The binding site on this target, a polymerase beta nucleotidyltransferase domain-containing protein from the Terrabacteria group, posed a mixed chemical problem. Nonpolar side chains on its helices and strands lay among arginines, aspartates and a loop tryptophan, so a binder had to cover greasy surface while accommodating charges of both signs. The binder was a nanobody (VHH). All structures and binding outcomes here were computed, not measured.

Target sequence: MNTPITDPIQARRALLEAELARYVELLREHYHPEQIILFGSLAEGKIHEWSDIDLLIVKDTDQRYLDRIREVLLLLHPRLGVDIVVYTPREFATMKESNLMVQEEIIAKGKVLYERS

Starting nanobody: QGQLVESGGGLVQPGGSLRLSCADAGDYFDLYKLAWYRQAPGKERELVARITNNGYAKYADFVKGRFTISRDNAKSTLYLQMNSLKPEDTAMYYCARRLVGSISLDDLYWGQGTRVTVSA

Residues are numbered sequentially along each chain, not by an antibody scheme. Each variant was compared with the parent sequence, the best design at that point.

## Variant 1: L31E

Predicted affinity after L31E was greatly reduced. In the parent, Leu31 of CDR1 rested against the target's helical Leu66 and Arg70; the variant could not be placed reliably. Although glutamate can pair with arginine, the result suggested that leucine's nonpolar fit was worth more here.

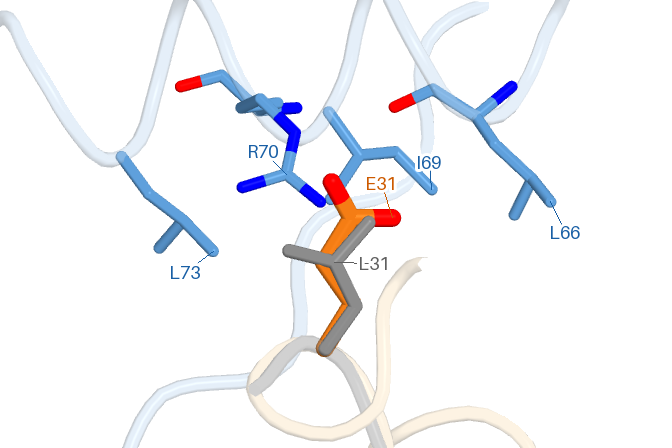
L31E laid onto the parent's pose, with the old side chain gray, the new one orange, and target Leu66, Ile69, Arg70 and Leu73 blue. Only one of the repeated predictions is pictured each time, with dashes for its possible hydrogen bonds; some don't hold up in repeat predictions, and the text doesn't count them.

## Variant 2: D30T, L31H, Y56H

The combination D30T, L31H and Y56H was annotated as probably a worse binder. The parent's Asp30 had formed a salt bridge with target Arg70, beside the Leu31 contact, while Tyr56 in CDR2 lay against target Arg79 and Leu80 and hydrogen-bonded to the Arg79 backbone. No dependable pose emerged, and no single mutation could be blamed.

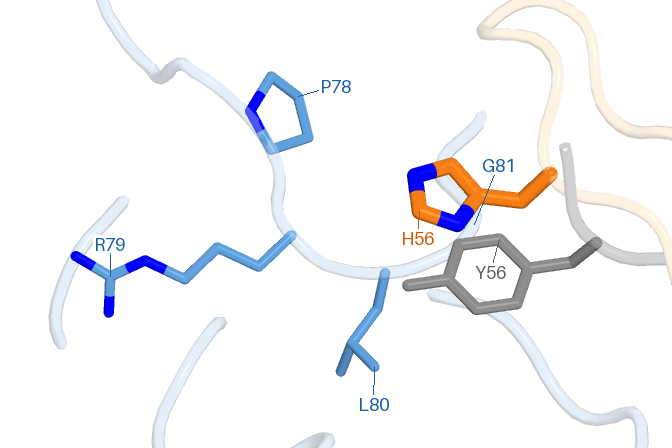
Y56H with target Pro78, Arg79, Leu80 and Gly81.

## Variant 3: K33N, N53W, N54W

Under K33N, N53W and N54W, interaction with the target was predicted to be disfavoured. Binder Lys33 had paired with target Asp83, Asn53 had grazed target Leu73, and Asn54 had hydrogen-bonded to the target's Leu80 backbone. Losing the charge or crowding CDR2 with indole rings might have been responsible, but the pose was too uncertain to tell.

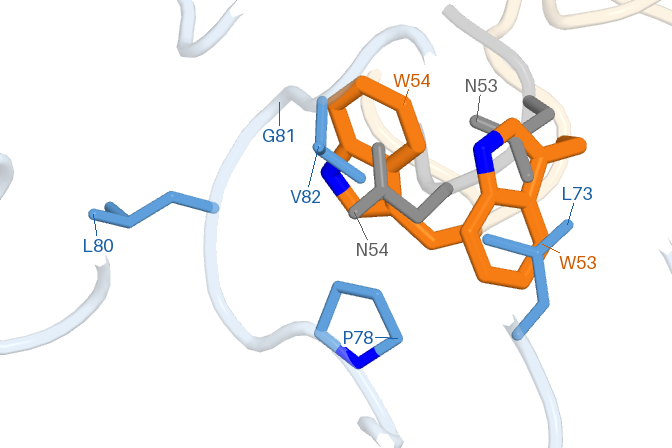
N53W and N54W with target Leu73, Pro78, Leu80, Gly81 and Val82.

## Variant 4: L31E, V100I, I103H

Computed affinity after L31E, V100I and I103H fell sharply. In the parent's CDR3, Val100 lay along target Asp83 and Ile84, bonding backbone to backbone with the latter, and Ile103 met target Met101. The variant had no trustworthy pose. Since L31E alone had caused a large drop, little could be learned about the CDR3 mutations.

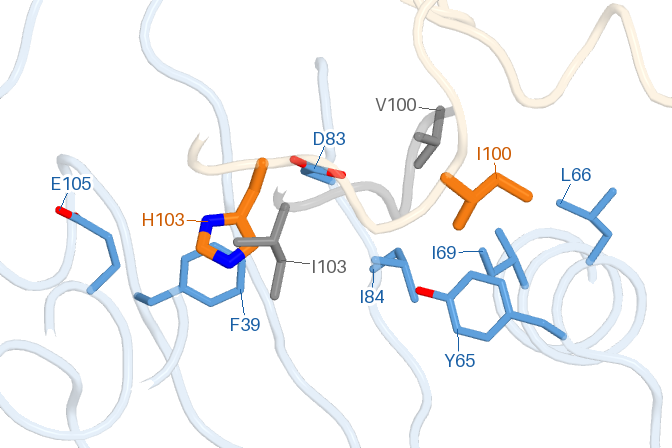
V100I and I103H laid onto the parent's pose, near target Phe39, Tyr65, Asp83, Ile84 and Glu105.

## Variant 5: L31W

L31W was marked as probably a much worse binder. Leucine's contacts with target Leu66 and Arg70 gave way to an unresolved binding mode. Tryptophan is hydrophobic but broad and rigid, so shape apparently mattered as well.

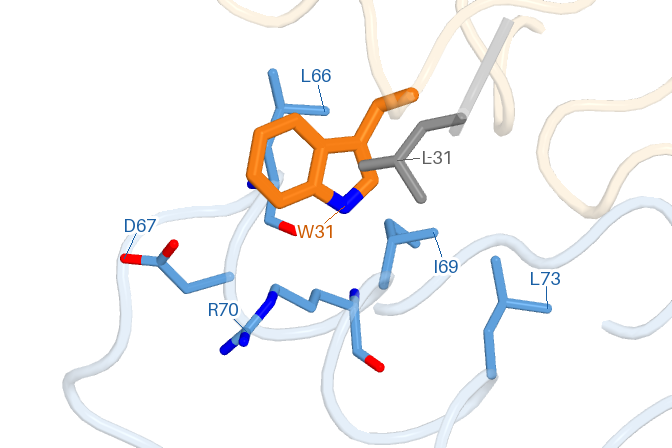
L31W with target Leu66, Asp67, Ile69, Arg70 and Leu73.

## Variant 6: D27S, L31Q, I103V

With D27S, L31Q and I103V, binding was expected to be strongly disfavoured. Binder Asp27 had only brushed target Arg70, while valine shortened the side chain that had reached target Met101. No reliable complex was obtained. Earlier results made the loss of binder Leu31 the leading suspect, although it was not isolated here.

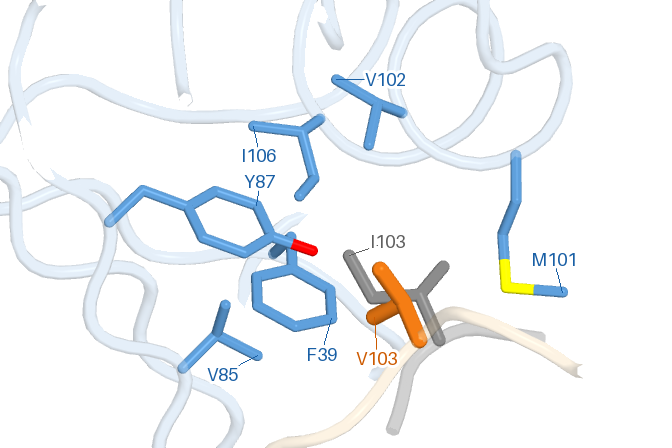
I103V with target Phe39, Val85, Tyr87, Met101, Val102 and Ile106.

## Variant 7: S102P

Predicted affinity after S102P was essentially unchanged. Ser102 in CDR3 had scarcely met target Asp83, whereas proline contacted target Tyr87 and Glu91 and made a backbone hydrogen bond to Tyr87. Meanwhile, binder Leu99 left target Leu66, and Val100 lost its contact with target Asp83 and its backbone bond to Ile84. Gains and losses seemed to cancel, and the starting design remained the parent.

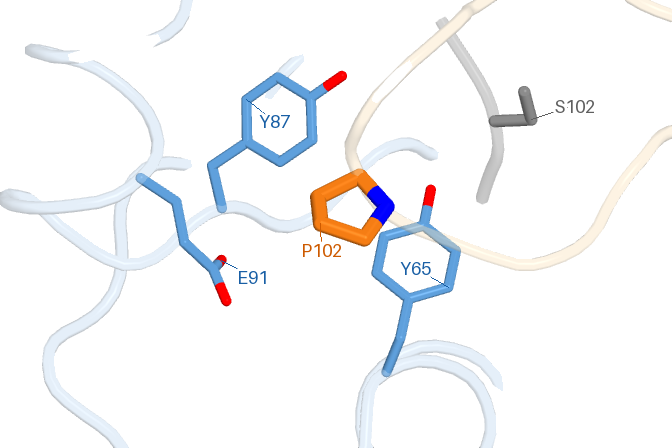
S102P, with the old binder laid onto the new pose, beside target Tyr65, Tyr87 and Glu91.

## Variant 8: L31N

L31N was annotated as probably a far weaker binder. Asparagine is close to leucine in size, but its polar amide was presumably a poor partner for target Leu66 and the aliphatic stem of Arg70. The variant's own contacts could not be established.

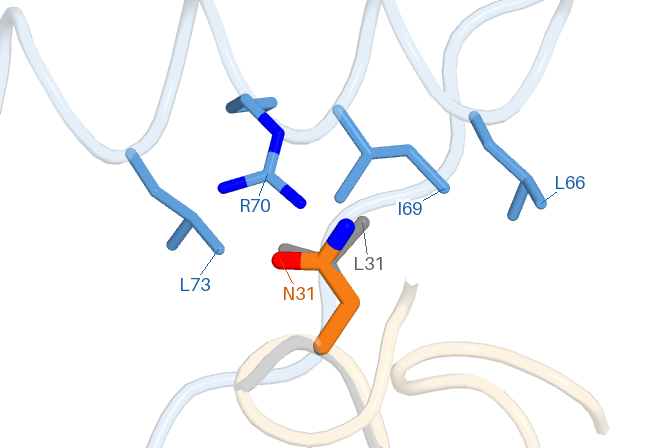
L31N laid onto the parent's pose, with target Leu66, Ile69, Arg70 and Leu73.

## Variant 9: K58E

Under K58E, interaction with the target was predicted to be favoured. Lys58 in CDR2 had leaned on target Trp50; glutamate instead formed a salt bridge with target Arg12. Binder Leu47 and Arg50 now met the tryptophan, and Lys33 gained a hydrogen bond to the target's Val82 backbone. Binder Val100 lost its contact with target Asp83 and its backbone bond to Ile84, but the gains apparently outweighed this. The variant became the parent sequence.

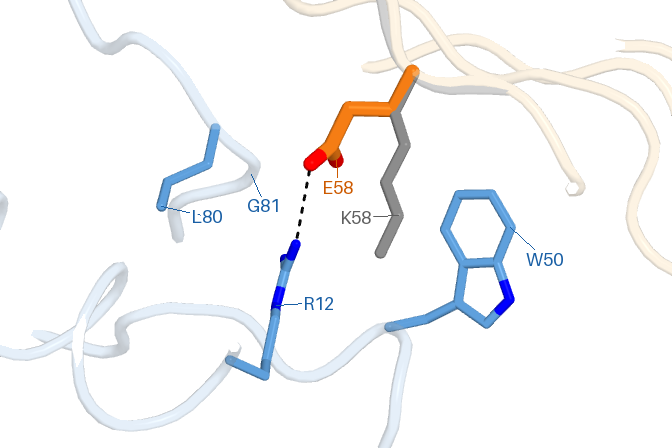
K58E, with the old binder laid onto the new pose, beside target Arg12, Trp50, Leu80 and Gly81.

## Variant 10: Y56F

Modelled affinity after Y56F stayed about the same. Binder Tyr56 had touched target Arg79 and Leu80, and phenylalanine kept the Arg79 contact. The hydroxyl therefore looked dispensable in this background. The mutation was not carried forward.

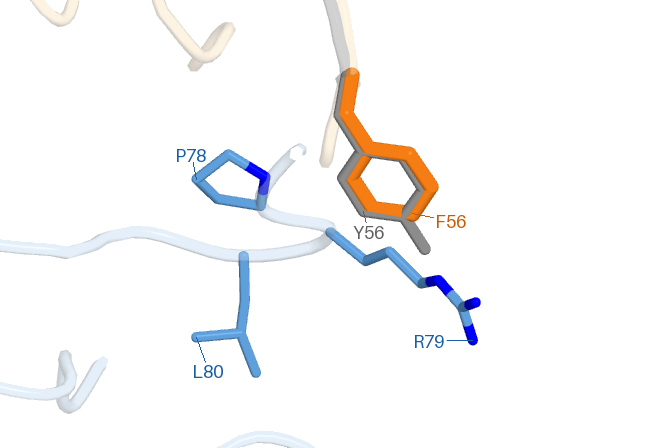
Y56F with target Pro78, Arg79 and Leu80.

## Variant 11: E58R

E58R was noted as probably a worse binder. Arginine settled against target Trp50, giving up the salt bridge to Arg12. Binder Leu47 lost its hold on the tryptophan, and Lys33 its bond to target Val82. Binder Val100 regained target Asp83 and Arg50 no longer sat close to the target's Arg12, but these changes evidently did not compensate.

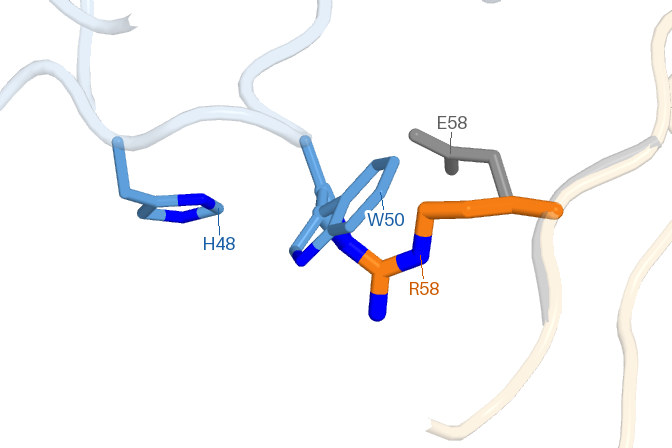
E58R, with the old binder laid onto the new pose, beside target His48 and Trp50.

## Variant 12: L31E, K33Y, T52I

With L31E, K33Y and T52I, binding was computed to be disfavoured. Glu31 did form a salt bridge with target Arg70, but leucine's packing was gone. Tyr33 preserved the contacts with target Val82 while forfeiting lysine's salt bridges to Asp52 and Asp83. Binder residue 52 shifted from target Leu80 to Pro78, Tyr56 gained a bond to the target's Arg79 backbone, and CDR3 lost contacts with target Ile84. The new charge pair seemed insufficient to repay the combined losses.

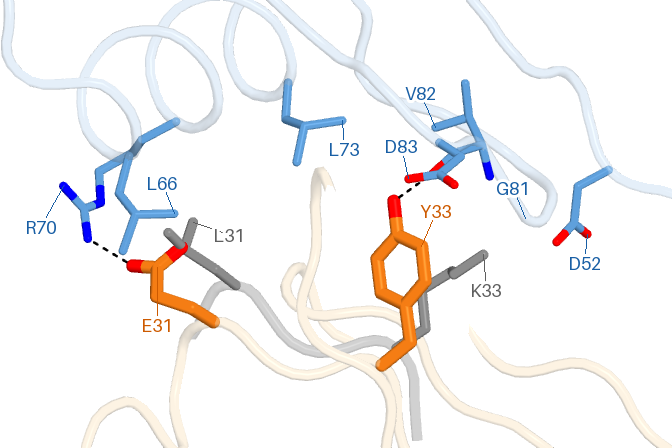
K33Y and L31E with target Asp52, Leu66, Arg70, Val82 and Asp83.

## Variant 13: L31Q, K33W, N54V

Predicted affinity after L31Q, K33W and N54V dropped steeply. Binder Asn54 had only skimmed target His77 and Pro78, so the likelier costs were the packing of Leu31 and the salt bridges of Lys33. With combined mutations and no credible pose, this remained an inference.

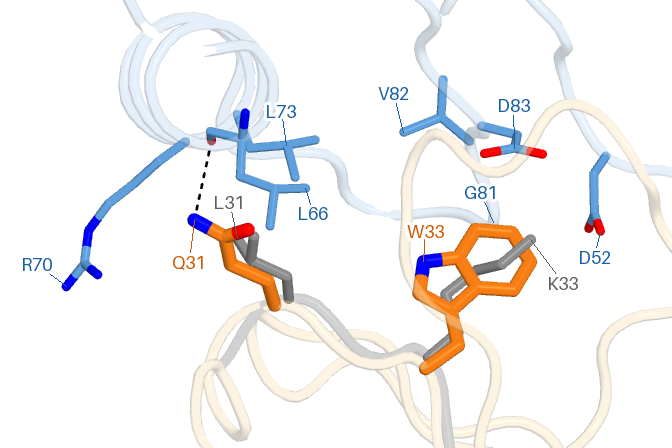
K33W and L31Q with target Asp52, Leu66, Arg70, Val82 and Asp83.

## Variant 14: E58V

E58V was annotated as probably a much poorer binder. Valine touched target Trp50 but could not pair with Arg12. Binder Leu47 and Arg50 both lost their packing against the tryptophan, although Tyr28 gained a contact with target Arg70. Glutamate's advantage thus appeared to require its negative charge, beyond simply removing a positive one.

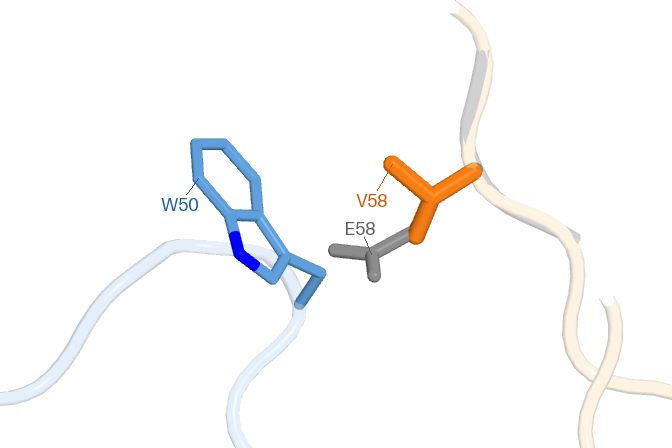
E58V, with the old binder laid onto the new pose, beside target Trp50.

## Variant 15: R50K, R98K, I103L

Under R50K, R98K and I103L, interaction was expected to be favoured. Binder Lys50 reproduced arginine's contacts with target Trp50 and Asp52, still near the like charge of Arg12. In CDR3, Lys98 formed a salt bridge with target Asp83, which arginine had hardly reached, and Leu103 added target Phe39 to the existing Val85 and Met101 contacts. Val100 gained target Val82 and Asp83 and took over the Ile84 backbone bond from binder Gly101. The new contacts pointed to CDR3, though no mutation was isolated. All three entered the parent sequence.

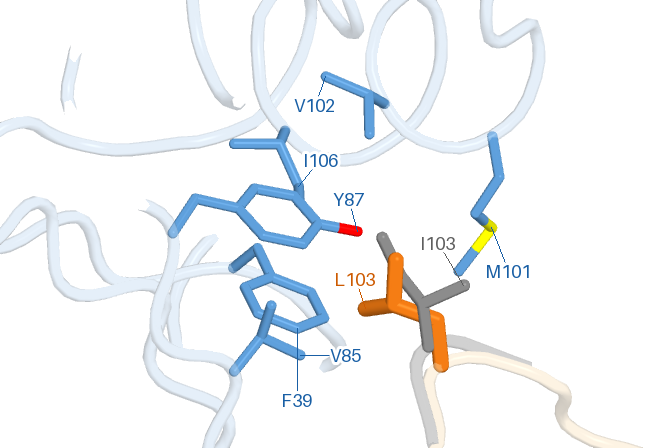
I103L with target Phe39, Val85, Tyr87, Met101, Val102 and Ile106.

## Variant 16: K50R, G101S, L103I

Computed affinity after K50R, G101S and L103I was reduced. Binder Arg50 matched lysine's contacts, and Ile103 kept leucine's while adding target Glu105. Ser101 pressed against target Tyr65 and Ile69, replacing glycine's backbone hydrogen bond to Tyr65. Binder Lys33, Asn53 and Val100 lost packing with target Val82, Leu73 and Asp83, respectively. Serine may have displaced the loop, but its effect could not be separated from the reversions.

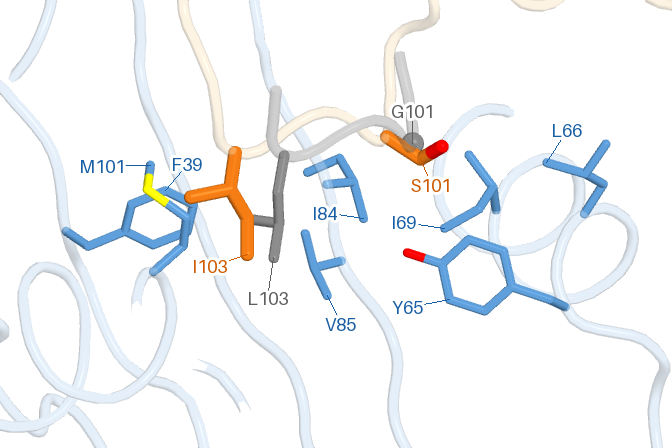
L103I and G101S with target Phe39, Tyr65, Ile69, Val85 and Met101.

## Variant 17: Y28F, Y56F, Y59F

Together, Y28F, Y56F and Y59F were predicted to be a neutral change. Like the tyrosines before them, Phe28 met target Leu66, Phe56 met target Arg79, and Phe59 lay at the fringe of target Trp50. The hydroxyls seemed to contribute little, and the parent was retained.

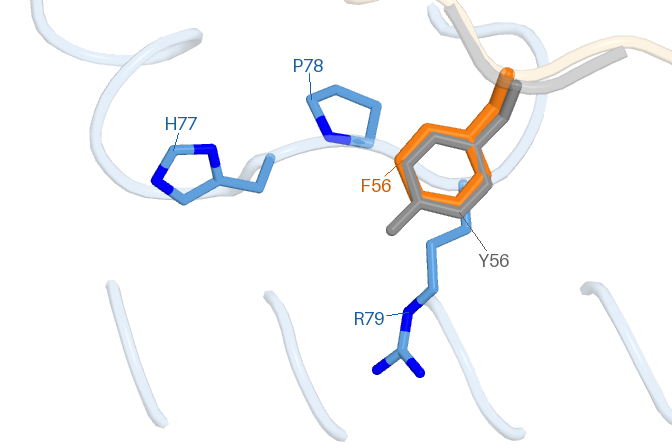
Y56F with target His77, Pro78 and Arg79.

## The resulting design

The best design was variant 15, carrying R50K, K58E, R98K and I103L. It was predicted to bind far better than the starting nanobody, with moderate confidence in its modelled interface.

Final sequence: QGQLVESGGGLVQPGGSLRLSCADAGDYFDLYKLAWYRQAPGKERELVAKITNNGYAEYADFVKGRFTISRDNAKSTLYLQMNSLKPEDTAMYYCARKLVGSLSLDDLYWGQGTRVTVSA

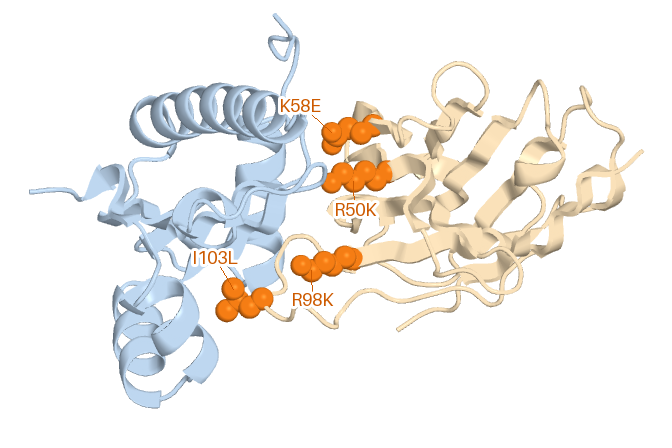
The final complex, with the target pale blue, the binder pale orange, and side chains that differ from the start as orange spheres.

## What the predictions favoured

The predictions favoured leucine at binder position 31, against target Leu66 and Arg70, and glutamate at 58, opposite target Arg12. Single mutations supported both choices. The target's acidic patch was met by lysines: binder Lys33 paired with Asp52 and Asp83, Lys50 with Asp52, and Lys98 with Asp83. In CDR3, Val100 lay along the target strand at Ile84, Gly101 bonded to target Tyr65, and Leu103 covered target Phe39, Val85 and Met101. These lysine and CDR3 preferences were less certain, because they rested on combined mutations. At binder positions 28 and 56, an aromatic ring without a hydroxyl appeared sufficient.

The changes to avoid, by the same predictions, were polar, charged or bulky aromatic residues at binder position 31, and basic residues or valine at 58. More tentatively, they argued against removing the positive charge at 33 or adding a side chain at 101.